Designing an antibody against a CYTH domain protein

The surface our binder covers is a stretch of beta strands, bordered by a proline-rich loop and parts of helices, on a CYTH domain-containing protein from Candidatus Peregrinibacteria. The binder is an antibody Fv. Every structure and outcome here comes from computation, and nothing has been measured.

Target: MQEKEVKFLEINPSDMIEKLEKLGAQKTFEGEIVAAYFDRQRKLAKRGITLRLRKKGEQVELASKERSKNKHVKICEEDEVTVNDFETMKKILEKLDLTQYRKITKHRISYLLDSVHFEIDQIPTLPPFLEIEAPTIALIRNEAQKLGLRMKDAKAWSTQDVIEYYTKK

Starting design: VH: EVKLVESGGGLVKPGGSLKLSCAASGFSDTDDWMSWVRQTADKRLEWVASIQDVDLKLYSGSVKGRFTISRDIARNILYLQMSSLRSEDTAMYYCARGSWEIFGLDYWGQGTLVTVSA VL: DVVVTQTPLSLPVSLGDQASISCRSSQSDPKKSLLQLLEWYLQKPGQSPKLLIYKVSNRYSGVPDRFSGSGSGTDFTLKISRVEAEDLGVYYCFQWQFQTSTFGGGTKLEIK

This is the structural model for those sequences.
């Protein structure tokens, strides 16, 4: 299933948490996210493939995202598996000549309301931001409005885009 | 055995340039959060710059535009390229490491002295 | 600019006394951040600073339990329940903030 995602920068986390809980959203996660990205001299990137090893609390996930290019929309297919140990999996990838080229760390609080996912994220030393993920843009717009957010401020950005925005200025 | 060793300090005239290096050893993890912190003669500590990985770079307002932090992840070396140096930049420059879990600067080098004087 | 103010600047004590050091941030809104990245360091003469407390209240490995950190928002405190000779030196607080990460001015803990 394809999901739509937007980010809202520089939100107030306490205010957002209060609003989400008042709307009846359920907290599903709080903790550290460590995501390491691997490639072989950008050869996966040239094929539109991203390989990620992510620790989310105590759970470790290995995922690949393959971008399918379409004239009207970019679509990503994701394959994901849980693995037992981050460092062991990292060593396995390194023995396959896959080297870490990026690491992103952030604190995350996750909420779920019906089919809509809300992620309150903060990369240490950067301002916090909100991610809203839903099956349709209409659902995102409806929930953003309830939270007092304006869709004109929404960014179709990756976490890497957020980092670049704050560090290139 | 965790060890941070700074080098590259010295005497330089105002407007000059200098490149500091910090060799890190004894770490099993190449994703450390690395910083430069300086201490002036009056014992004030000043955060200078930090880097995570190779692309999350942060600078204090006093050095932004003049200093560039960078690192060689494979060799575990942290750099600080300093330019347009001023007398106010005179300090002991420490290399320091933090992890994503602690985020405090839990390992520090011995420092390298930079003196900016006519 | 954000200013972090440490008080007192000098804290004379007798060994065995309780000591309390304050750190105040001029700009901090706990509602605006998920993380309070406030740290305490001790620097003894001729040494590099050493981490004592991270994330407001967590003791770093090997730090004695007579050290405790507390606070929130704009006001933070380091307490030493029974001062020992090895605790003497200059204490600094540090706050990570976007573009304005700042050390306090220091507090010298010394024998009266």
């Amino acid at each position: 299933m394809q999901e739509k995602e937007v980010k809202f920068l520089e939100i107030n986390p306490s205010d957002m948490i209060e609003k989400l809980e008042k709307l009846g959203a359920q907290k599903t996660f709080e903790g550290e996210i460590v995501a390491a990205y691997f490639d072989r001299q950008r050869k996966l990137a040239k094929r539109g493939i991203t390989l990620r090893l992510r620790k989310k609390g105590e759970q470790v996930e290995l995922a690949s995202k393959e971008r399918s290019k379409n004239k009207h929309v970019k679509i990503c297919e994701e394959d994901e598996v849980t693995v037992n140990d981050f460092e062991t999996m990292k060593k396995i990838l390194e023995k396959l000549d896959l080297t870490q080229y990026r690491k992103i760390t952030k604190h995350r609080i996750s909420y779920l309301l019906d089919s809509v996912h809300f992620e309150i994220d903060q990369i240490p030393t950067l301002p916090p931001f909100l991610e809203i993920e839903a099956p349709t843009i209409a659902l995102i717009r409806n929930e953003a409005q309830k939270l007092g957010l304006r869709m004109k401020d929404a960014k179709a950005w990756s976490t890497q885009d957020v980092i670049e925005y704050y560090t290139k200025k | 055995e965790v060890k941070l060793v700074e080098s590259g300090g010295g005497l330089v005239k105002p407007g000059g340039s200098l490149k500091l290096s910090c060799a890190a050893s004894g770490f099993s993890d190449t994703d450390d959060w690395m910083s430069w912190v300086r201490q002036t003669a009056d014992k004030r500590l000043e955060w200078v710059a930090s880097i995570q990985d190779v692309d999350l770079k942060l600078y204090s307002g006093s050095v932004k535009g003049r200093f560039t932090i960078s690192r060689d992840i494979a060799r575990n070396i942290l750099y600080l390229q300093m330019s347009s140096l001023r007398s106010e930049d005179t300090a002991m420059y420490y290399c320091a490491r933090g992890s994503w879990e602690i985020f405090g600067l839990d390992y520090w080098g011995q420092g390298t002295l930079v003196t900016v004087s006519a | 600019d954000v200013v972090v103010t440490q008080t007192p600047l000098s804290l004379p004590v007798s060994l065995g006394d309780q000591a309390s050091i304050s750190c105040r941030s001029s700009q901090s809104d706990p509602k605006k951040s998920l993380l309070q990245l406030l740290e305490w360091y001790l620097q003894k003469p001729g040494q590099s600073p050493k981490l004592l407390i991270y994330k407001v209240s967590n003791r770093y490995s090997g730090v004695p339990d007579r050290f405790s950190g507390s606070g929130s928002g704009t006001d933070f405190t380091l307490k030493i329940s029974r001062v020992e000779a090895e605790d003497l030196g200059v204490y600094y607080c540090f706050q990570w903030q976007f573009q304005t990460s700042t050390f306090g001015g220091g507090t010298k803990l010394e024998i009266k």

Heavy and light chain residues carry the prefixes H: and L:, and target residues carry none. Numbering runs sequentially along each chain. At the outset, the heavy chain meets the strand from Arg102 to Thr105, while the light chain lies over His107, Gln122 and the loop from Pro124 to Pro127. Each mutant is compared with the current lead, initially the starting design.

1. What is the net effect of L:Leu38Val on binding? Essentially none is predicted. Neither leucine nor valine at this CDR-L1 position keeps hold of any target residue, so shortening the side chain has no contact to disturb. The current lead stays.

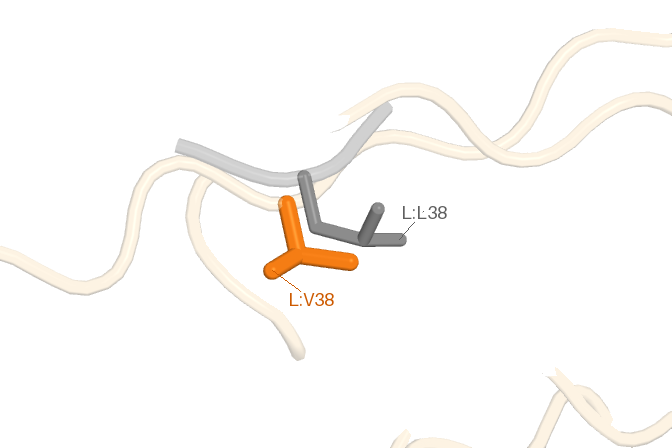
L:Leu38Val, with the old side chain in gray and the new in orange; target residues, blue in these close-ups, are too distant to appear. Only one of the repeated predictions is pictured each time, with dashes for its possible hydrogen bonds; the text goes by what most predictions agree on, which may be fewer bonds.

2. Would you call L:Ser33Gly affinity-enhancing, affinity-reducing or neutral? Neutral, by prediction. This CDR-L1 serine hydrogen-bonds to Gln122, whereas glycine only grazes Gln122 and Pro128. The bond seems dispensable, but removing it gains nothing, and serine stays.

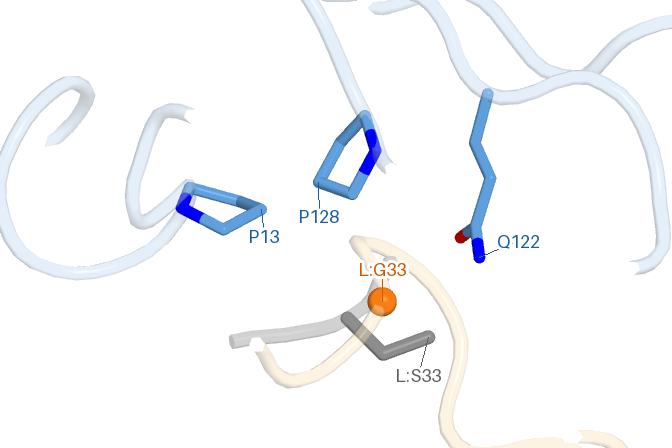
L:Ser33Gly with target residues Pro13, Gln122 and Pro128.

3. True or false: would L:Leu35Met cost the binder some binding? False; predicted binding holds. The leucine, also in CDR-L1, rests against His107, Gln122 and Pro124, and its backbone hydrogen-bonds to Gln122. Methionine loses that bond but covers the same residues, as suits a hydrophobic side chain of similar size. We keep leucine.

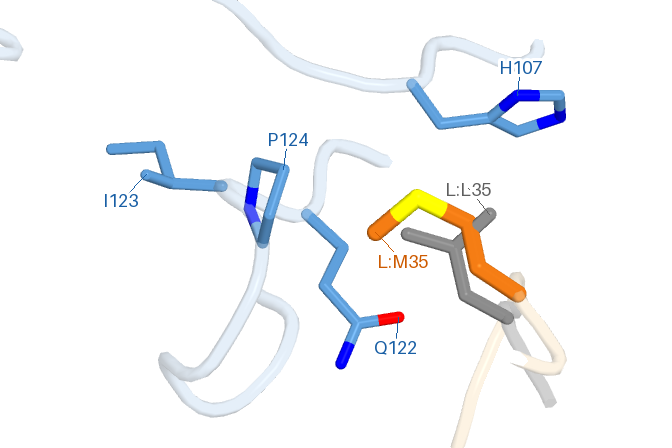
L:Leu35Met with target residues His107, Gln122, Ile123 and Pro124.

4. What is the likely effect of L:Asp29Pro? A predicted loss in binding. The aspartate only brushes Asn12 and proline makes no lasting contact, yet the heavy chain's contacts change. H:Asp31 gives up its salt bridge with Lys103, and H:Asp53 its hydrogen bond to that residue's backbone. In exchange, H:Asp29 pairs with Lys103, H:Asp31 bonds to Gln100 and H:Leu56 reaches Thr167. Perhaps proline's rigid backbone reshapes CDR-L1 and alters how the antibody sits. The mutant is dropped.

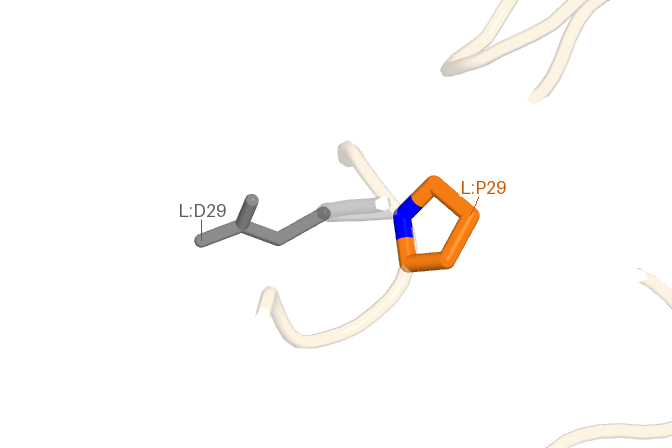
L:Asp29Pro, with the old binder laid onto the new pose and no target residue near enough to draw.

5. Which way does L:Leu35Ile shift affinity? Neither way, in the model. Isoleucine keeps the contact with His107 but lets go of Gln122 and Pro124. The H:Asp31 salt bridge to Lys103 and the H:Leu56 contact with Ile163 also disappear. The contacts do not explain why this costs so little, though the side chain remains hydrophobic. The current lead is unchanged.

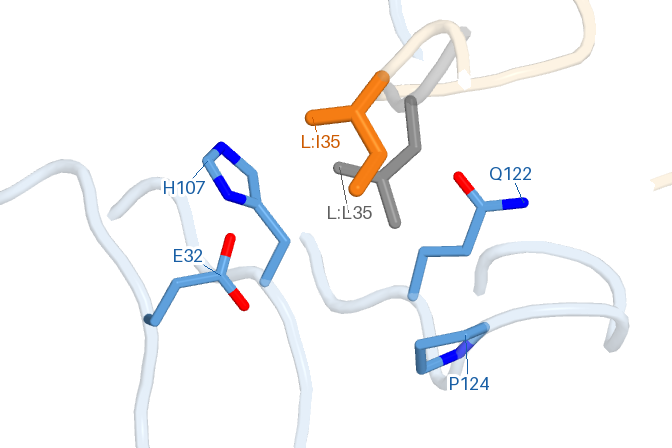
L:Leu35Ile with target residues Glu32, His107, Gln122 and Pro124.

6. What does L:Leu34Phe do to binding overall? It brings a predicted net loss. This CDR-L1 leucine nestles among Pro13, His107, Ile109, Ile120, Asp121 and Gln122, with a backbone hydrogen bond to Gln122. With phenylalanine, the antibody cannot be placed reliably on the target. The pocket probably suits a branched aliphatic group better than a larger, flat ring, so leucine stays.

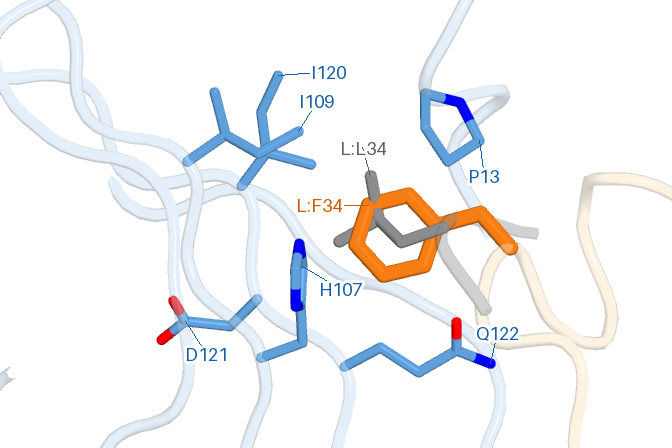
L:Leu34Phe with target residues Pro13, His107, Ile109, Ile120, Asp121 and Gln122.

7. Does L:Leu37Ser enhance affinity, reduce it or leave it alone? It sharply reduces predicted affinity. Leucine at this CDR-L1 position lies against Pro124, and the serine mutant yields no trustworthy complex. A small hydroxyl side chain is presumably poor cover for a nonpolar proline ring, and the leucine may also support its own loop. We discard the mutant.

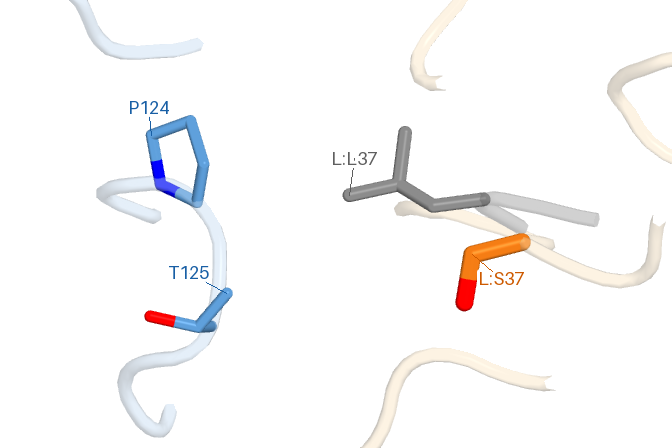
L:Leu37Ser with target residues Pro124 and Thr125.

8. Is it true that L:Leu35Thr would give up some binding? True; binding is predicted to weaken. Where leucine covers His107, Gln122 and Pro124, threonine leaves the docking uncertain. It branches like the tolerated isoleucine, so its smaller size and polar hydroxyl are likelier causes than branching. Leucine remains.

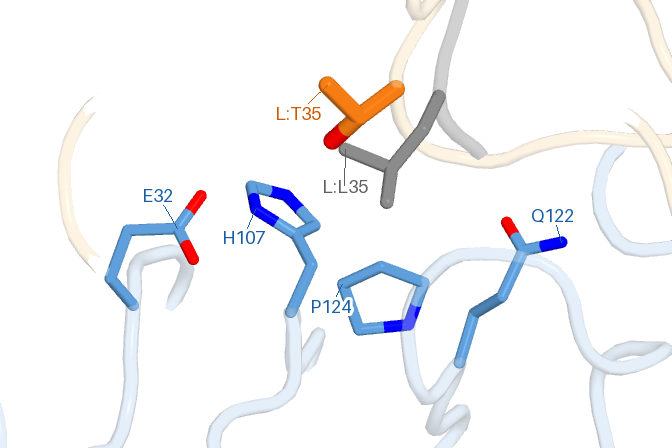
L:Leu35Thr with target residues Glu32, His107, Gln122 and Pro124.

9. What should we expect from H:Trp100Ser? No real change in predicted binding. This CDR-H3 tryptophan lies across Glu32, Val34 and Thr105, while serine reaches only Thr105. H:Asp53 also loses its contacts with Arg102 and the Lys103 backbone. Since so much can go at so little cost, the large ring may contribute less than its size suggests. The current lead stands.

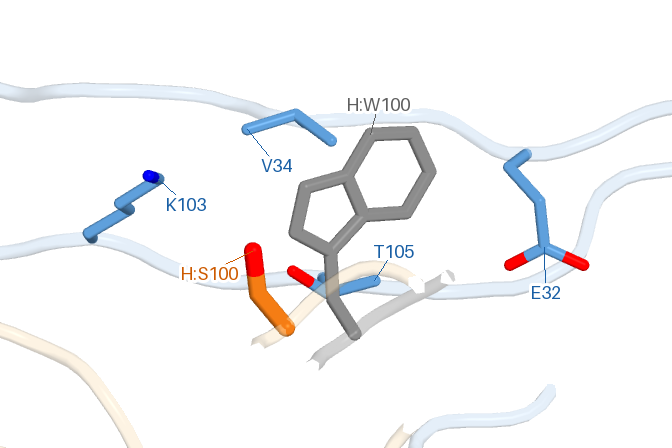
H:Trp100Ser with target residues Glu32, Val34, Lys103 and Thr105.

10. In which direction does L:Leu35Lys move affinity? Steeply downward, the prediction says. No dependable arrangement replaces leucine's fit against His107, Gln122 and Pro124. Lysine is long and flexible like the tolerated methionine, which points to the cost of burying its charge. It is not carried forward.

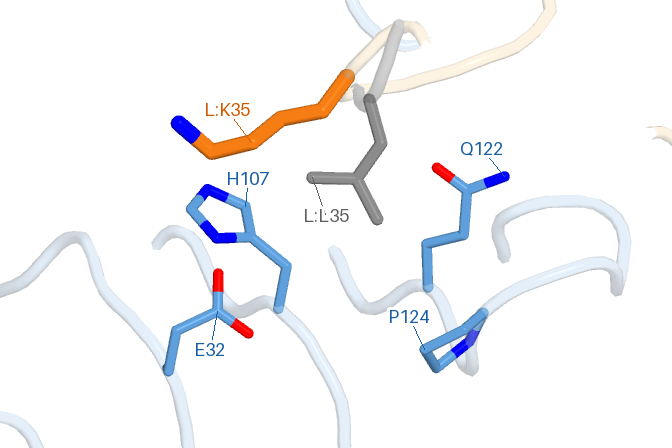
L:Leu35Lys with target residues Glu32, His107, Gln122 and Pro124.

11. What is the net result of L:Leu35Ser? A large predicted loss. Serine offers little to cover the patch around His107 and Pro124, and the model again finds no convincing way to dock. Leucine, methionine and isoleucine all serve here, whereas threonine, serine and lysine fall short, suggesting a need for hydrophobic bulk. Leucine stays.

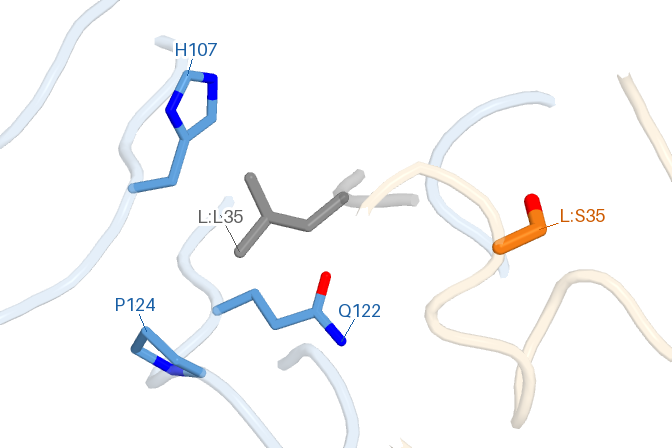
L:Leu35Ser laid onto the earlier design's pose, with target residues His107, Gln122 and Pro124.

12. Is H:Val54Gln enhancing, reducing or neutral for affinity? It is predicted to be enhancing. Neither residue at this CDR-H2 position holds a contact with the target, but nearby H:Asp53 gains a salt bridge with Arg102, and H:Leu58 now meets Thr167. The benefit looks indirect, perhaps because a polar residue lets the loop settle differently. This mutant becomes the current lead.

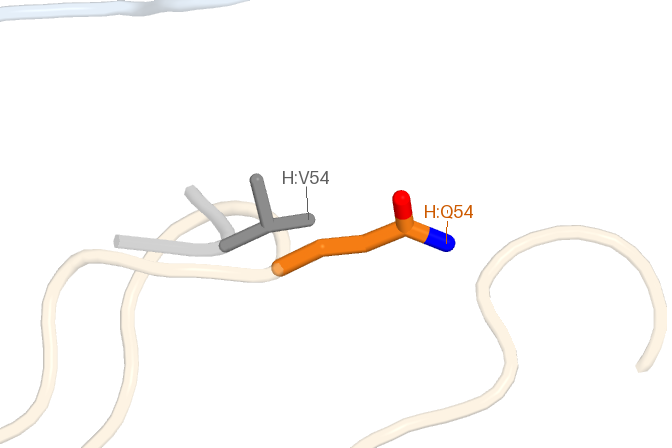
H:Val54Gln, with no target residue near enough to draw.

13. True or false: does H:Asp55Gly sacrifice binding? True, according to the prediction. In the current lead, this CDR-H2 aspartate forms salt bridges with Arg102 and Lys169 and lies against the latter. Glycine keeps none of this. H:Asp53 also loses Arg102, and H:Leu58 leaves Thr167. The negative charge probably anchors the loop to these basic residues, though glycine's flexibility may add to the loss. We keep aspartate.

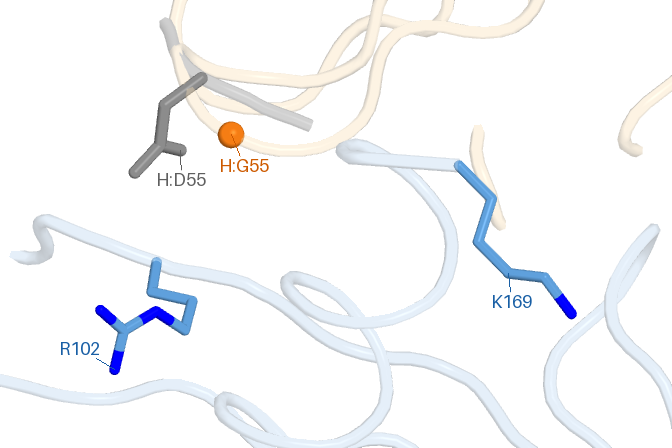
H:Asp55Gly with target residues Arg102 and Lys169.

14. What is H:Trp100Ile likely to do? It gives a large predicted gain in binding. In the current lead, tryptophan rests on Lys103 and Thr105. Isoleucine lies against Lys103 and Ile104, and its backbone hydrogen-bonds to Thr105. H:Asp53 keeps its salt bridge but no longer packs against Arg102, and H:Leu58 loses Thr167. A compact side chain may let CDR-H3 approach the strand more closely. Serine brought no gain on the earlier lead, so hydrophobic contact probably matters too. This mutant is now the current lead, carrying H:Val54Gln with it.

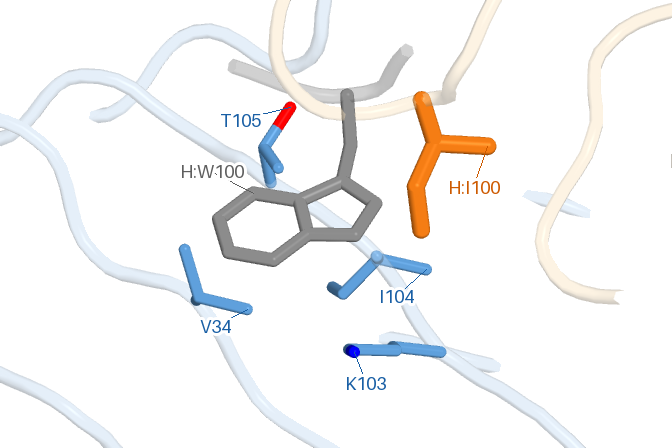
H:Trp100Ile with target residues Val34, Lys103, Ile104 and Thr105.

15. Does L:Lys32Gly push affinity up or down? Neither; predicted affinity is about the same. This CDR-L1 lysine merely skims Asn12, Pro13 and Pro128, and glycine just skims Pro13 and Ser14. A side chain at the rim apparently has little to lose. The current lead stays.

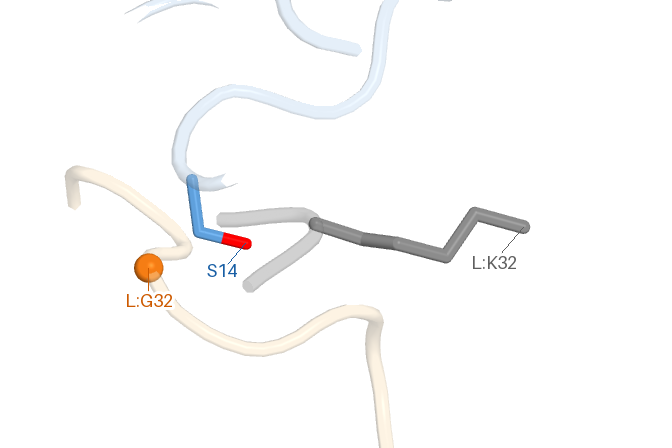
L:Lys32Gly with target residue Ser14, the old binder laid onto the new pose.

16. On balance, what does H:Asp53Trp do to binding? It produces a predicted net loss. Tryptophan trades this CDR-H2 aspartate's salt bridge with Arg102 for contact along Gln100, Arg102 and Lys103, and the antibody shifts. H:Gln52 gains contact with Thr105, and H:Ile100 with Glu32. However, H:Asp31 loses its hydrogen bond to Gln100 and its packing against Lys103, while H:Gln52 loses its bond to the Lys103 backbone. The added bulk seems not to repay the lost polar interactions. Aspartate stays.

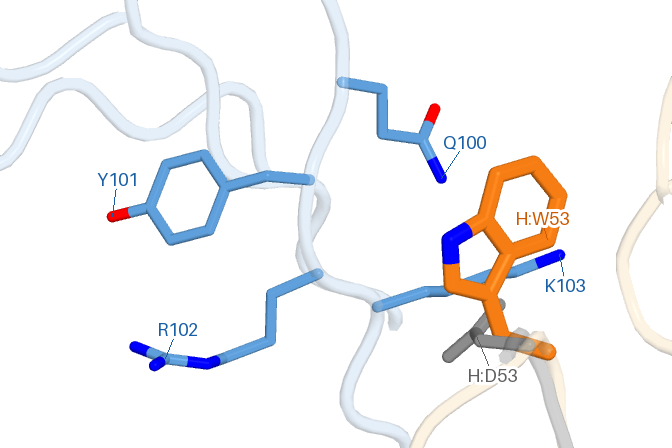
H:Asp53Trp with target residues Gln100, Tyr101, Arg102 and Lys103, the old binder laid onto the new pose.

The best design overall is H:Val54Gln/H:Trp100Ile. It is predicted to bind far better than the starting design, with moderate confidence in the modelled interface.

Final design: VH: EVKLVESGGGLVKPGGSLKLSCAASGFSDTDDWMSWVRQTADKRLEWVASIQDQDLKLYSGSVKGRFTISRDIARNILYLQMSSLRSEDTAMYYCARGSIEIFGLDYWGQGTLVTVSA VL: DVVVTQTPLSLPVSLGDQASISCRSSQSDPKKSLLQLLEWYLQKPGQSPKLLIYKVSNRYSGVPDRFSGSGSGTDFTLKISRVEAEDLGVYYCFQWQFQTSTFGGGTKLEIK

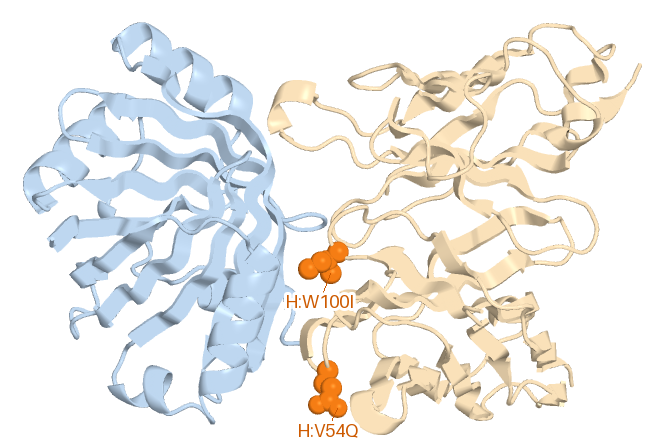
The whole final complex, with the target pale blue, the binder pale orange and the side chains changed by H:Val54Gln/H:Trp100Ile as orange spheres.

So what does this target want? In CDR-L1, the predictions favor aliphatic side chains: L:Leu34 in the pocket by Ile109 and Ile120, a sizeable hydrophobic residue at L:35 over His107 and Pro124, and L:Leu37 against Pro124. In the heavy chain, they favor acidic H:Asp53 and H:Asp55 facing Arg102, glutamine over valine between them, and compact, hydrophobic H:Ile100 along the strand from Lys103 to Thr105. H:Phe103, L:Trp96 and L:Phe98 cover the proline-rich loop, though their importance is untested.

The predictions argue against phenylalanine at L:34, small polar or charged residues at L:35, serine at L:37, proline at L:29, and giving up either of those CDR-H2 aspartates.